# Nanobody mutations against a halobacterial output domain

The target is a halobacterial output domain-containing protein from Natronoarchaeum.

Target sequence: MDIPPDAETVEIDLDTAVDVQILELVARVADRPVLELPALFDVVDSEALDVIVRDGIGITAMFEYADCMVHIDGTQIAVELLPG

Starting nanobody, numbered sequentially along the chain: QVQLVESGGGLVQAGGSLRLSCAVSGRILSNSFVGWFRQAPGKEREFVATIMWGKALILYADSVKGRFTISRDTAKNMVFLQMNSLKIEDTALYYCAVAHRNSDGPPVHRGYYKYWGQGTQVTVSS

Folding the sequences together gives this model.
Amino acid sequence: MDIPPDAETVEIDLDTAVDVQILELVARVADRPVLELPALFDVVDSEALDVIVRDGIGITAMFEYADCMVHIDGTQIAVELLPG
Amino acid sequence: QVQLVESGGGLVQAGGSLRLSCAVSGRILSNSFVGWFRQAPGKEREFVATIMWGKALILYADSVKGRFTISRDTAKNMVFLQMNSLKIEDTALYYCAVAHRNSDGPPVHRGYYKYWGQGTQVTVSS
């Protein structure tokens, strides 16, 4: 996955919902409580994310969320702060 | 019906850049994808990048991520592909594609898309 070297990256835990993992990583990178983040499903379809994680061999999804850029492939989530 | 016209292809040296444009006639649903595929001679048409029309979700083939950028202008009904750091293996006929309202399955697969343009040729030389 091609991302800036200062992005924070985690391995996807297949036993946990991917949207929970996105929220937790974004909260950490943006230094904001999860409850103060905008609704994730206003930005991205959770079913599309699940398909990408499970079926997206050689594919990376990207979307802007909570002043961050989120990158997801089949194995990792990476989050970088967008410039203000 | 929906019609698509690609433009911006051409001959460029390796390491160079091109910007492809796709003009879409007709309405594109907010939750549909508009994407780019490419076909090199003797190969199957392969996924490059796609963008959800009304939201921020973008998908890239890993072979182009970091070098290519998909974008769209909803007011002009256009989709773009900025191609940087071009390689000889990027040589192909590039197609713009739009989903049908009833499309199912992964938007990275060509079967998701119903409407296609005629393509614009990109040729990368050493």
């Amino acid at each position: 996955m091609d991302i800036p070297p200062d992005a924070e990256t985690v391995e996807i835990d297949l036993d946990t919902a991917v949207d929970v993992q996105i929220l937790e990583l974004v909260a950490r990178v943006a230094d904001r409580p999860v409850l103060e983040l905008p609704a994730l499903f206003d930005v991205v379809d959770s079913e599309a994310l699940d398909v990408i994680v499970r079926d997206g061999i050689g594919i990376t999804a990207m979307f802007e969320y909570a002043d961050c850029m989120v990158h997801i492939d089949g194995t990792q989530i990476a989050v970088e702060l967008l410039p203000g | 019906q929906v019609q698509l016209v690609e433009s911006g292809g051409g001959l460029v040296q390796a390491g160079g850049s091109l910007r492809l444009s796709c003009a879409v006639s007709g309405r594109i649903l907010s939750n549909s994808f508009v994407g780019w595929f490419r076909q090199a001679p003797g190969k199957e048409r392969e996924f490059v990048a796609t963008i959800m029309w009304g939201k921020a979700l973008i998908l890239y083939a890993d072979s182009v991520k970091g070098r290519f950028t998909i974008s769209r202008d909803t007011a002009k009904n256009m989709v773009f592909l900025q191609m940087n750091s071009l390689k000889i293996e990027d040589t192909a006929l590039y197609y713009c594609a739009v989903a049908h309202r009833n499309s199912d399955g992964p938007p990275v697969h060509r079967g998701y898309y119903k409407y296609w343009g005629q393509g614009t040729q990109v040729t990368v030389s050493s």

Every structure and outcome here is a computational prediction, with no laboratory measurement behind it.

## 1. L57V, I58E, L59F

In the binder's CDR2 loop, Leu57 rests on target Val44, Ile58 shares a backbone hydrogen bond with target Met62, and Leu59 touches target Ile52 and Ala61. What happens when all three change?

Prediction: The mutant ranks worse than the starting design, which remains the incumbent. Those contacts survive and Val57 adds target Phe63, but binder Asp62 loses a hydrogen bond to the backbone of target Thr60. The pairing may have shifted, though no single mutation can be blamed.

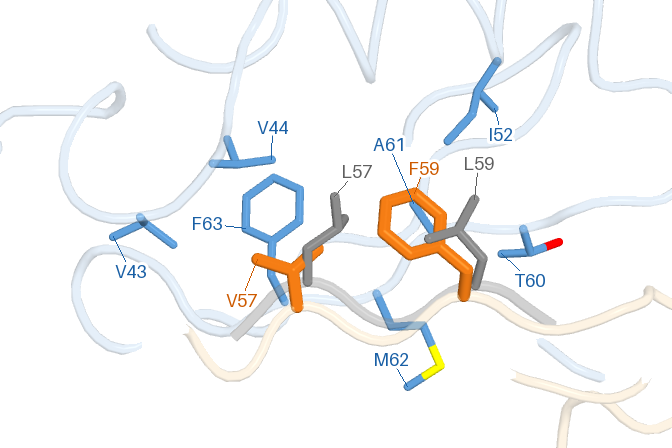
L57V and L59F near target Val44, Ile52 and Ala61, with old side chains gray, new ones orange and target residues blue. These views use one predicted model apiece and draw its polar contacts as dashes; a bond that most other predictions lack is treated as absent in the text.

## 2. L57G, P106L, V108A

Binder Leu57 covers target Val44, while in CDR3, Pro106 meets target Val51 and Val108 meets target Ile59. How does the design fare with glycine, leucine and alanine in their places?

Prediction: It ranks far worse, and no reliable complex emerges. Glycine and alanine both remove nonpolar surface, which plausibly leaves hydrophobic parts of the target uncovered.

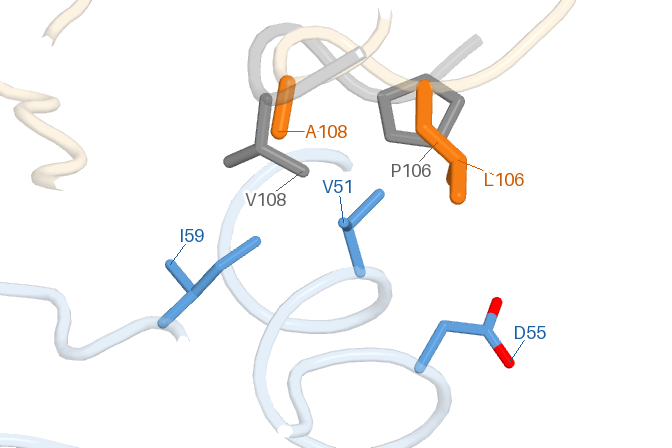
P106L and V108A with target Val51, Asp55 and Ile59.

## 3. I58D, P106Y, V108I

Binder Ile58 bonds to target Met62 through its backbone, and Pro106 and Val108 lie against target Val51 and Ile59. What does an acid at 58, with two larger CDR3 residues, do?

Prediction: Binding is predicted to be much weaker, with the nanobody's placement uncertain. Aspartate is a poor strand former and the larger residues might crowd the interface, but these possibilities cannot be separated.

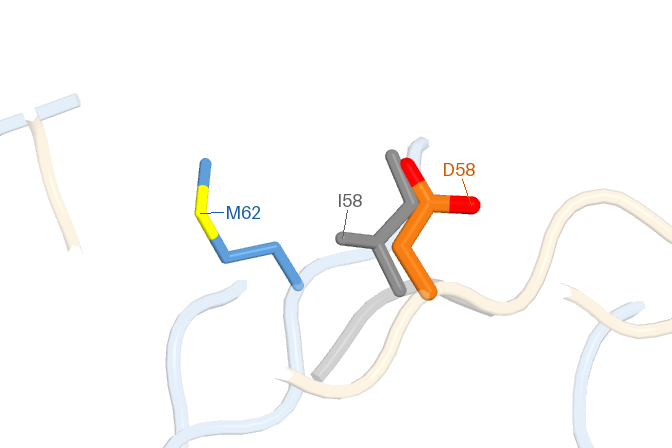
I58D beside target Met62.

## 4. I58L, L59F

Binder Ile58 pairs with the backbone of target Met62, and Leu59 contacts target Ile52 and Ala61. Does it matter if they become leucine and phenylalanine?

Prediction: The ranking hardly moves, and the incumbent stays. Leu58 keeps the backbone bond and also leans on target Met62, while Phe59 additionally reaches target Ile59. These hydrophobic replacements seem tolerated, yet their extra contacts bring no evident gain.

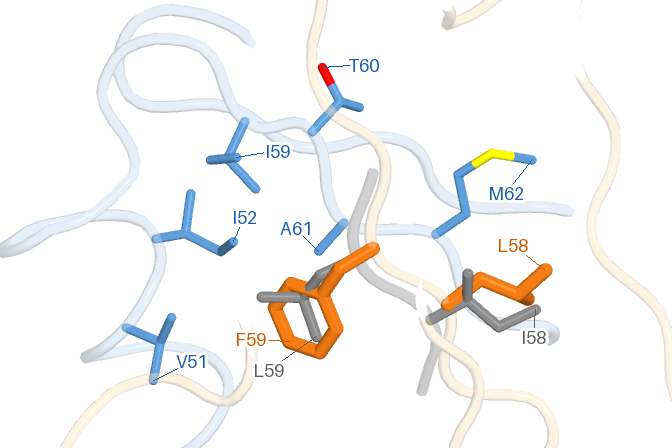
I58L and L59F among target Ile52, Ile59, Ala61 and Met62.

## 5. L59Q, P106S

Binder Leu59 sits against target Ile52 and Ala61, and Pro106 against target Val51. What follows from making both polar?

Prediction: The pair is expected to hurt badly, and the complex cannot be modelled with confidence. Glutamine would put an amide among nonpolar side chains, a likely cost, although Ser106 may contribute too.

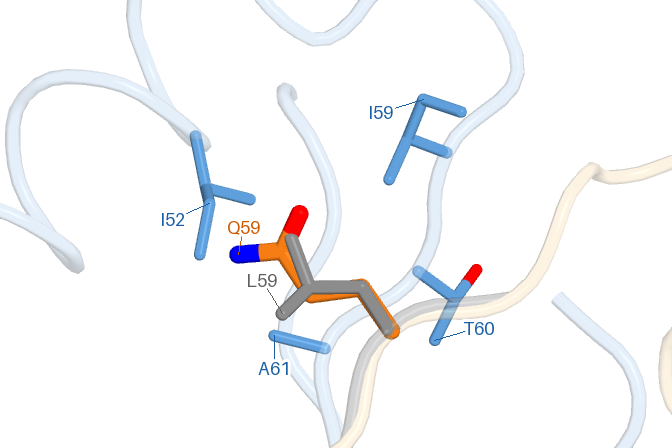
L59Q, laid onto the earlier design's pose, near target Ile52, Ile59 and Ala61.

## 6. L57V, L59V

Binder Leu57 touches target Val44, and Leu59 touches target Ile52 and Ala61. Valine is also hydrophobic, but one carbon smaller. How do two valines compare?

Prediction: They rank far worse, with no dependable binding arrangement. Mutant 1 carries Val57 and still docks, so suspicion falls on Val59, or on shortening both together. Reach appears to matter as well as hydrophobicity.

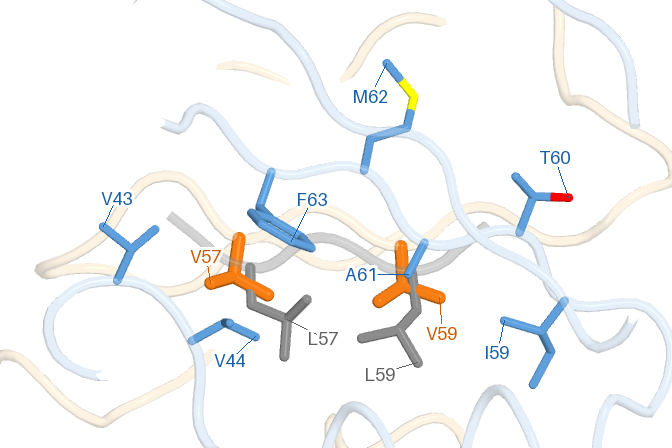
L57V and L59V with target Val44, Ile59, Ala61 and Phe63.

## 7. L57V, I58F, V108T

Binder Leu57 contacts target Val44, Ile58 bonds to the backbone of target Met62, and Val108 contacts target Ile59. Where do valine, phenylalanine and threonine leave the design?

Prediction: It is predicted to bind more weakly. Phe58 and Thr108 keep their partners, but Val57 leaves target Val44 and only grazes Met62 and Phe63. That lost packing is a plausible cause, though it is not isolated.

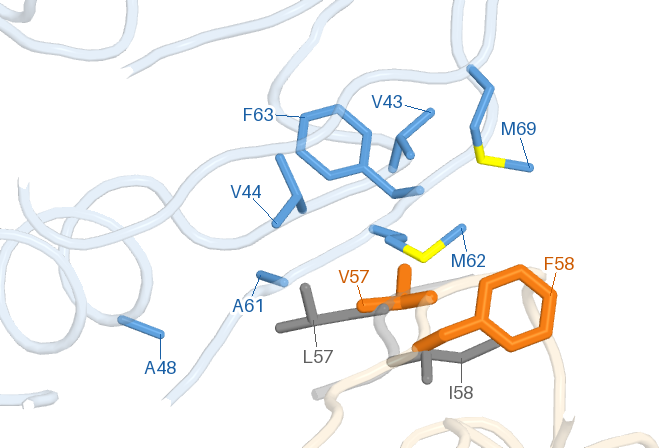
L57V and I58F near target Val44, Met62 and Phe63.

## 8. L57F

Binder Leu57 has its contact with target Val44. What does an aromatic ring do here, with nothing else changed?

Prediction: L57F is expected to help, and this mutant becomes the incumbent. Phe57 keeps target Val44 and extends to Asp45, Ala48, Ala61 and Phe63, probably filling more of the space between the target's helix and strand. Binder Met52 also gains contact with target Asp45, and binder Lys55 with target Val43.

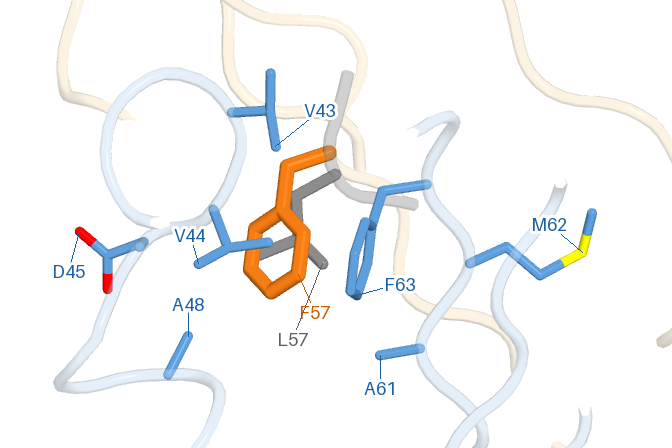
L57F among target Val44, Asp45, Ala48, Ala61 and Phe63.

## 9. L59I, P106N, V108T

Binder Leu59 meets target Ile52 and Ala61, while Pro106 and Val108 meet target Val51 and Ile59. What comes of a leucine isomer in CDR2 and two polar residues in CDR3?

Prediction: The mutant ranks better, and all three mutations join Phe57 in the new incumbent. Binder Ile59 adds target Ile59 to its partners, and Asn106 and Thr108 retain the old contacts. Binder Phe33 now touches target Ala48, and binder Asp62 bonds to the backbone of target Ile59, though Phe57 leaves target Asp45. Isoleucine's preference for strands may contribute, but the credit belongs to the set.

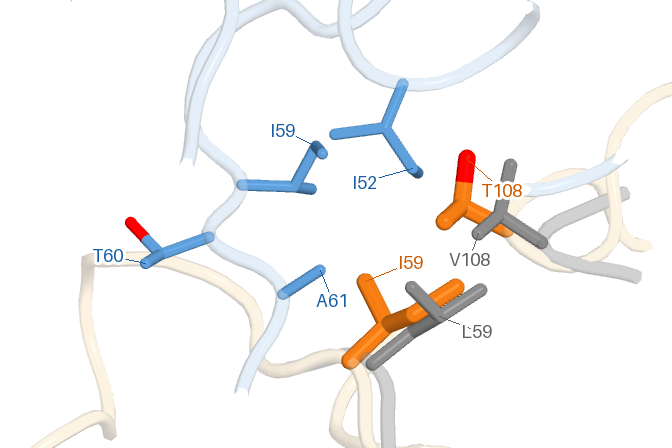
L59I and V108T with target Ile52, Ile59 and Ala61.

## 10. F33I, I59M, T108D

Binder Phe33, in CDR1, rests on target Ala48. Binder Ile59 contacts target Ile52, Ile59 and Ala61, and Thr108 also touches target Ile59. How do isoleucine, methionine and aspartate serve?

Prediction: Predicted binding is much weaker, and no trustworthy pose is found. A charge beside target Ile59 could be costly, as could losing the ring at 33 or the branching at 59.

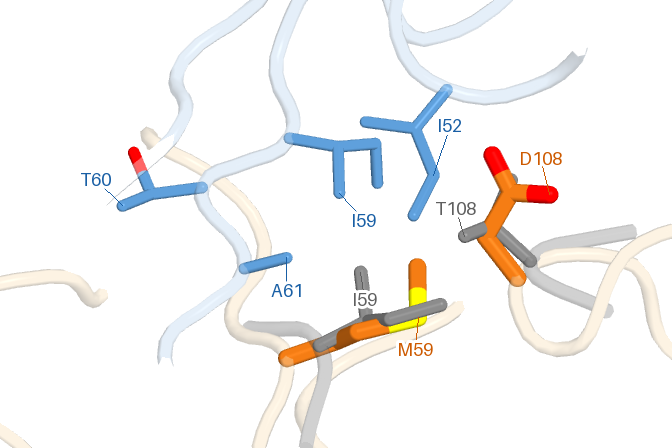
I59M and T108D near target Ile52, Ile59 and Ala61.

## 11. F57L, T108P

Binder Phe57 spans target Val44, Ala48, Ala61 and Phe63, and Thr108 lies against target Ile59. What if leucine returns at 57 and proline enters at 108?

Prediction: Together they are expected to hurt. Leu57 keeps only target Val44, and binder Phe33 loses target Ala48, while Pro108 still touches target Ile59. Either reduced packing or a more constrained CDR3 could be responsible.

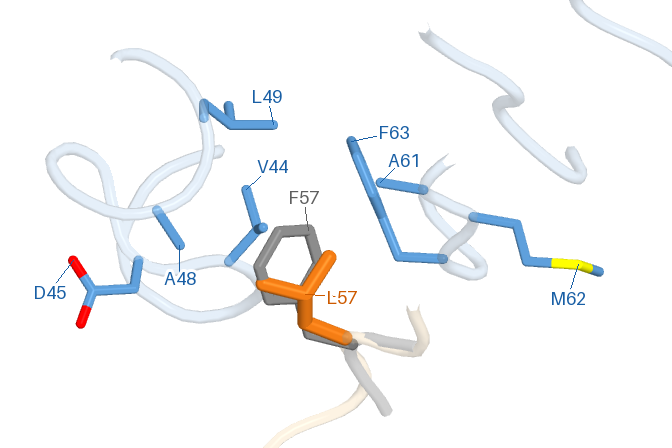
F57L with target Val44, Ala48, Ala61 and Phe63.

## 12. I58F

Binder Ile58 holds target Met62 by a backbone hydrogen bond. What difference does phenylalanine make on its own?

Prediction: Very little, as the mutant ranks about level with the incumbent and is not kept. Phe58 preserves the bond and lies against target Met62, and binder Ala56 gains a backbone bond with target Glu64. Position 58 seems to work chiefly through its main chain.

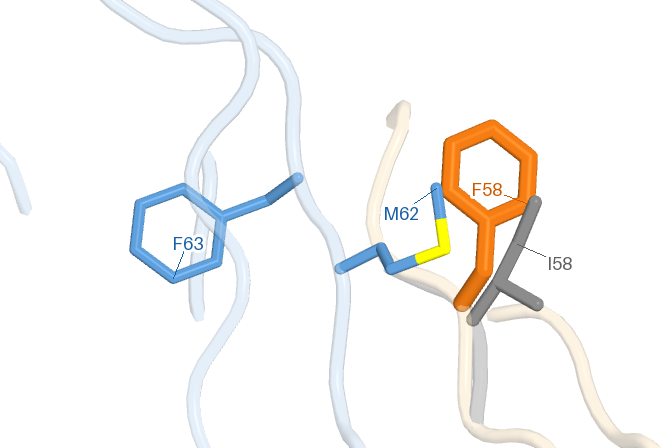
I58F beside target Met62 and Phe63.

## 13. F57L

Binder Phe57 contacts target Val44, Ala48, Ala61 and Phe63. What is the effect of restoring leucine alone?

Prediction: Predicted binding is essentially unchanged, and the incumbent keeps Phe57. Leu57 touches target Val44 and Ile52. The ring's advantage in mutant 8 apparently depends on its surroundings, which have since changed. This also points to Pro108, at least alongside Leu57, as the cost in mutant 11.

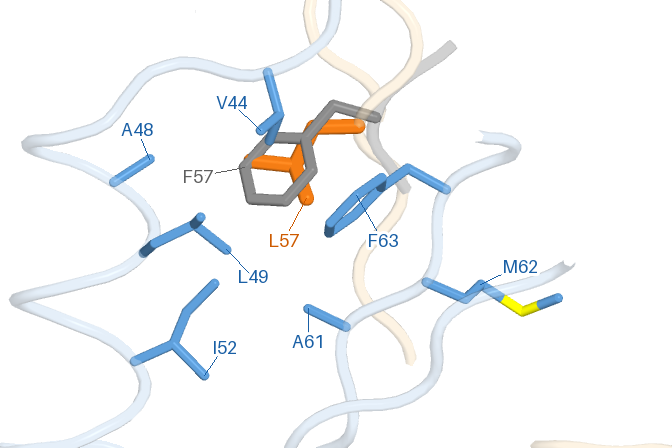
F57L near target Val44, Ala48, Ile52 and Phe63.

## 14. F33L

Binder Phe33 lies against Ala48 in a target helix. How does leucine compare in that spot?

Prediction: F33L ranks worse. Leu33 makes no lasting contact with the target, and binder Met52 loses target Asp45. The ring probably supplies reach that leucine lacks, and it may also support the neighboring CDR2.

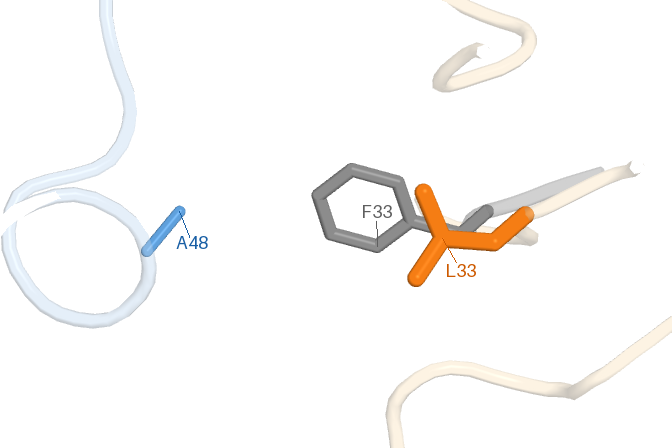
F33L and target Ala48.

## 15. K55Q, N106V

Binder Lys55 leans on target Val43, and Asn106 on target Val51. What results from removing the charge at 55 and making 106 hydrophobic?

Prediction: The mutant is predicted to bind more weakly. Both new residues keep those partners, but binder Phe33 shifts from target Ala48 to Asp45, and binder Asp62 loses its bond to the backbone of target Ile59. Losing a positive charge near an acidic stretch of the target might matter, but the contacts do not settle the cause.

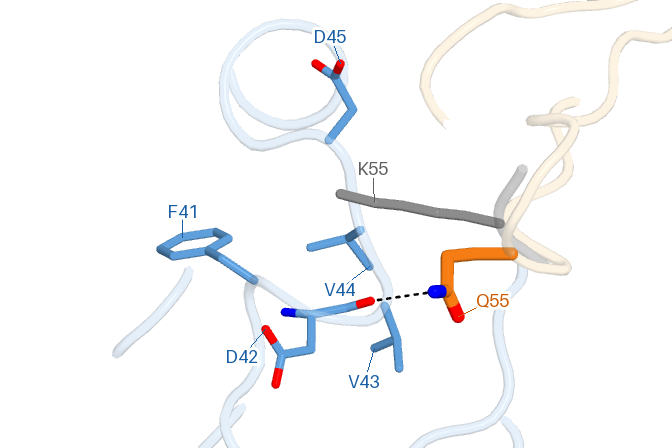
K55Q near target Asp42, Val43 and Asp45.

## 16. I58Y

Binder Ile58 pairs with the main chain of target Met62. What does tyrosine, a ring with a hydroxyl, bring?

Prediction: It is expected neither to help nor to hurt, so Ile58 stays. Tyr58 keeps the backbone bond and rests on target Met62, as leucine and phenylalanine do. That added contact again appears to be worth little.

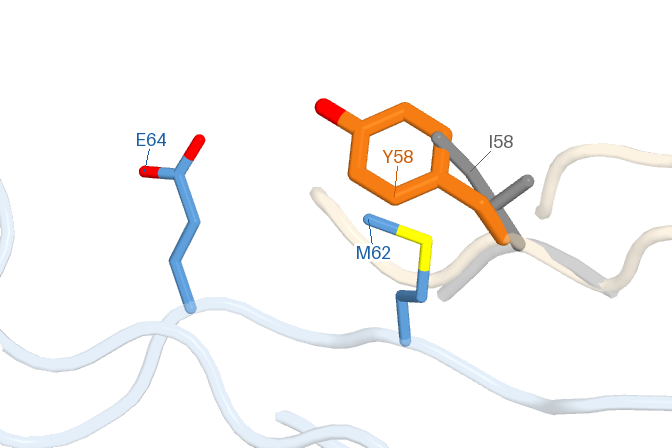
I58Y with target Met62 and Glu64.

## 17. A56S, F57E

Binder Ala56 only brushes target Met62, Phe63 and Glu64, while Phe57 lies among target Val44, Ala48, Ala61 and Phe63. What do serine and glutamate do here?

Prediction: The mutant ranks far worse and cannot be placed reliably on the target. Glutamate would bring negative charge into a nonpolar site close to target Asp45. That is the likelier problem, though Ser56 is not tested separately.

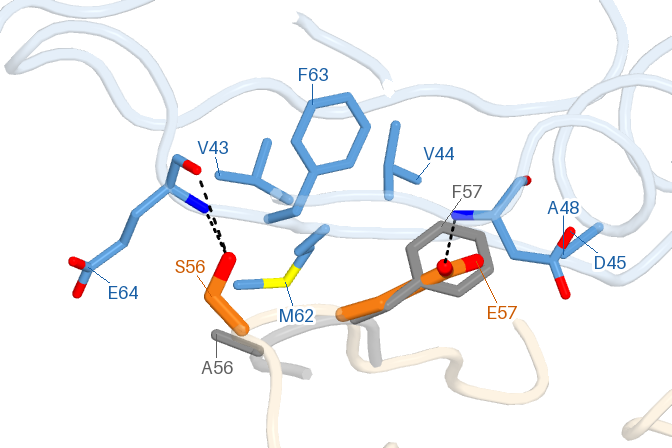
A56S and F57E near target Val44, Asp45, Phe63 and Glu64.

## 18. M52Q, F57L

Binder Met52, in CDR2, touches target Asp45, and Phe57 touches target Val44, Ala48, Ala61 and Phe63. How does glutamine at 52 combine with leucine at 57?

Prediction: This mutant is predicted to bind more tightly and takes over as the incumbent, with both mutations. Gln52 hydrogen-bonds to target Asp45, Leu57 contacts target Val44, and binder Ala56 settles against target Val43 with a backbone bond. Since F57L alone is neutral in the same background, the gain points to Gln52, whose amide likely suits a carboxylate better than methionine does.

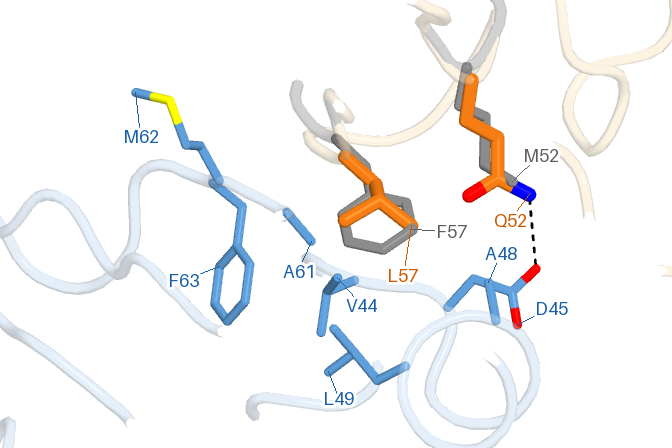
M52Q and F57L with target Val44, Asp45 and Ala48.

## 19. A56R, L57Y

Binder Ala56 sits against target Val43 and bonds to its backbone, and Leu57 touches target Val44. What happens with arginine and tyrosine?

Prediction: The pair is expected to hurt, and the incumbent stands. Tyr57 contacts target Val44, Ala48, Ala61 and Phe63 and bonds to the backbone of Ala48, while binder Lys55 gains a salt bridge with target Asp45. However, Arg56 loses target Val43, and binder Gln52 no longer nestles against Asp45. Those losses may outweigh the gains, though neither mutation is isolated.

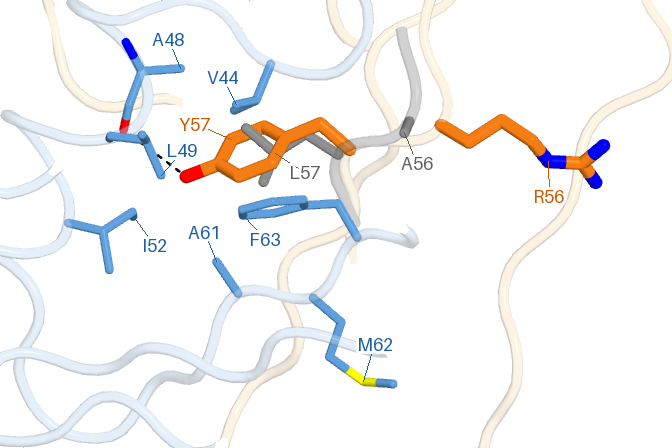
A56R and L57Y near target Val44, Ala48, Met62 and Phe63.

## The final design

Mutant 18 is the best overall and ranks far better than the start, with a confidently predicted interface. It carries M52Q, L59I, P106N and V108T, with position 57 back to leucine.

Final sequence: QVQLVESGGGLVQAGGSLRLSCAVSGRILSNSFVGWFRQAPGKEREFVATIQWGKALIIYADSVKGRFTISRDTAKNMVFLQMNSLKIEDTALYYCAVAHRNSDGNPTHRGYYKYWGQGTQVTVSS

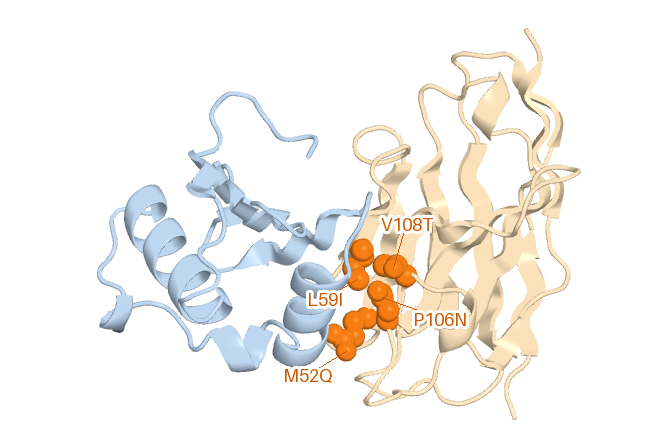
The final complex, with the target pale blue, the binder pale orange and side chains that differ from the start as orange spheres.

## What this target wants from a binder

The predictions favor a binder that pairs with the target's exposed strand. Binder residues 58, Tyr60 and Asp62 make backbone bonds to target Met62, Thr60 and Gly58, supported by framework Phe47 against target Ile59 and Lys65 bonding to target Asp2 and His71. Position 58 accepts isoleucine, leucine, phenylalanine or tyrosine.

Beside that strand, the predictions favor substantial hydrophobic side chains: leucine or phenylalanine at 57 against target Val44, isoleucine at 59 against target Ile52, Ile59 and Ala61, and phenylalanine at 33 against target Ala48. Glutamine at 52 suits target Asp45, and the best design keeps Lys55 and a small Ala56 along target residues 41 to 44. In CDR3, Asn106 and Thr108 fit against target Val51 and Ile59, although their individual worth is unknown.

The predictions disfavor leucine at 33. They also argue against shrinking 57 or 59, glutamine or methionine at 59, acids at 57, 58 or 108, proline at 108 and arginine at 56, though all of these appear only in combinations. Extra contacts alone do not guarantee a better ranking, and a side chain's value can change with its neighbors.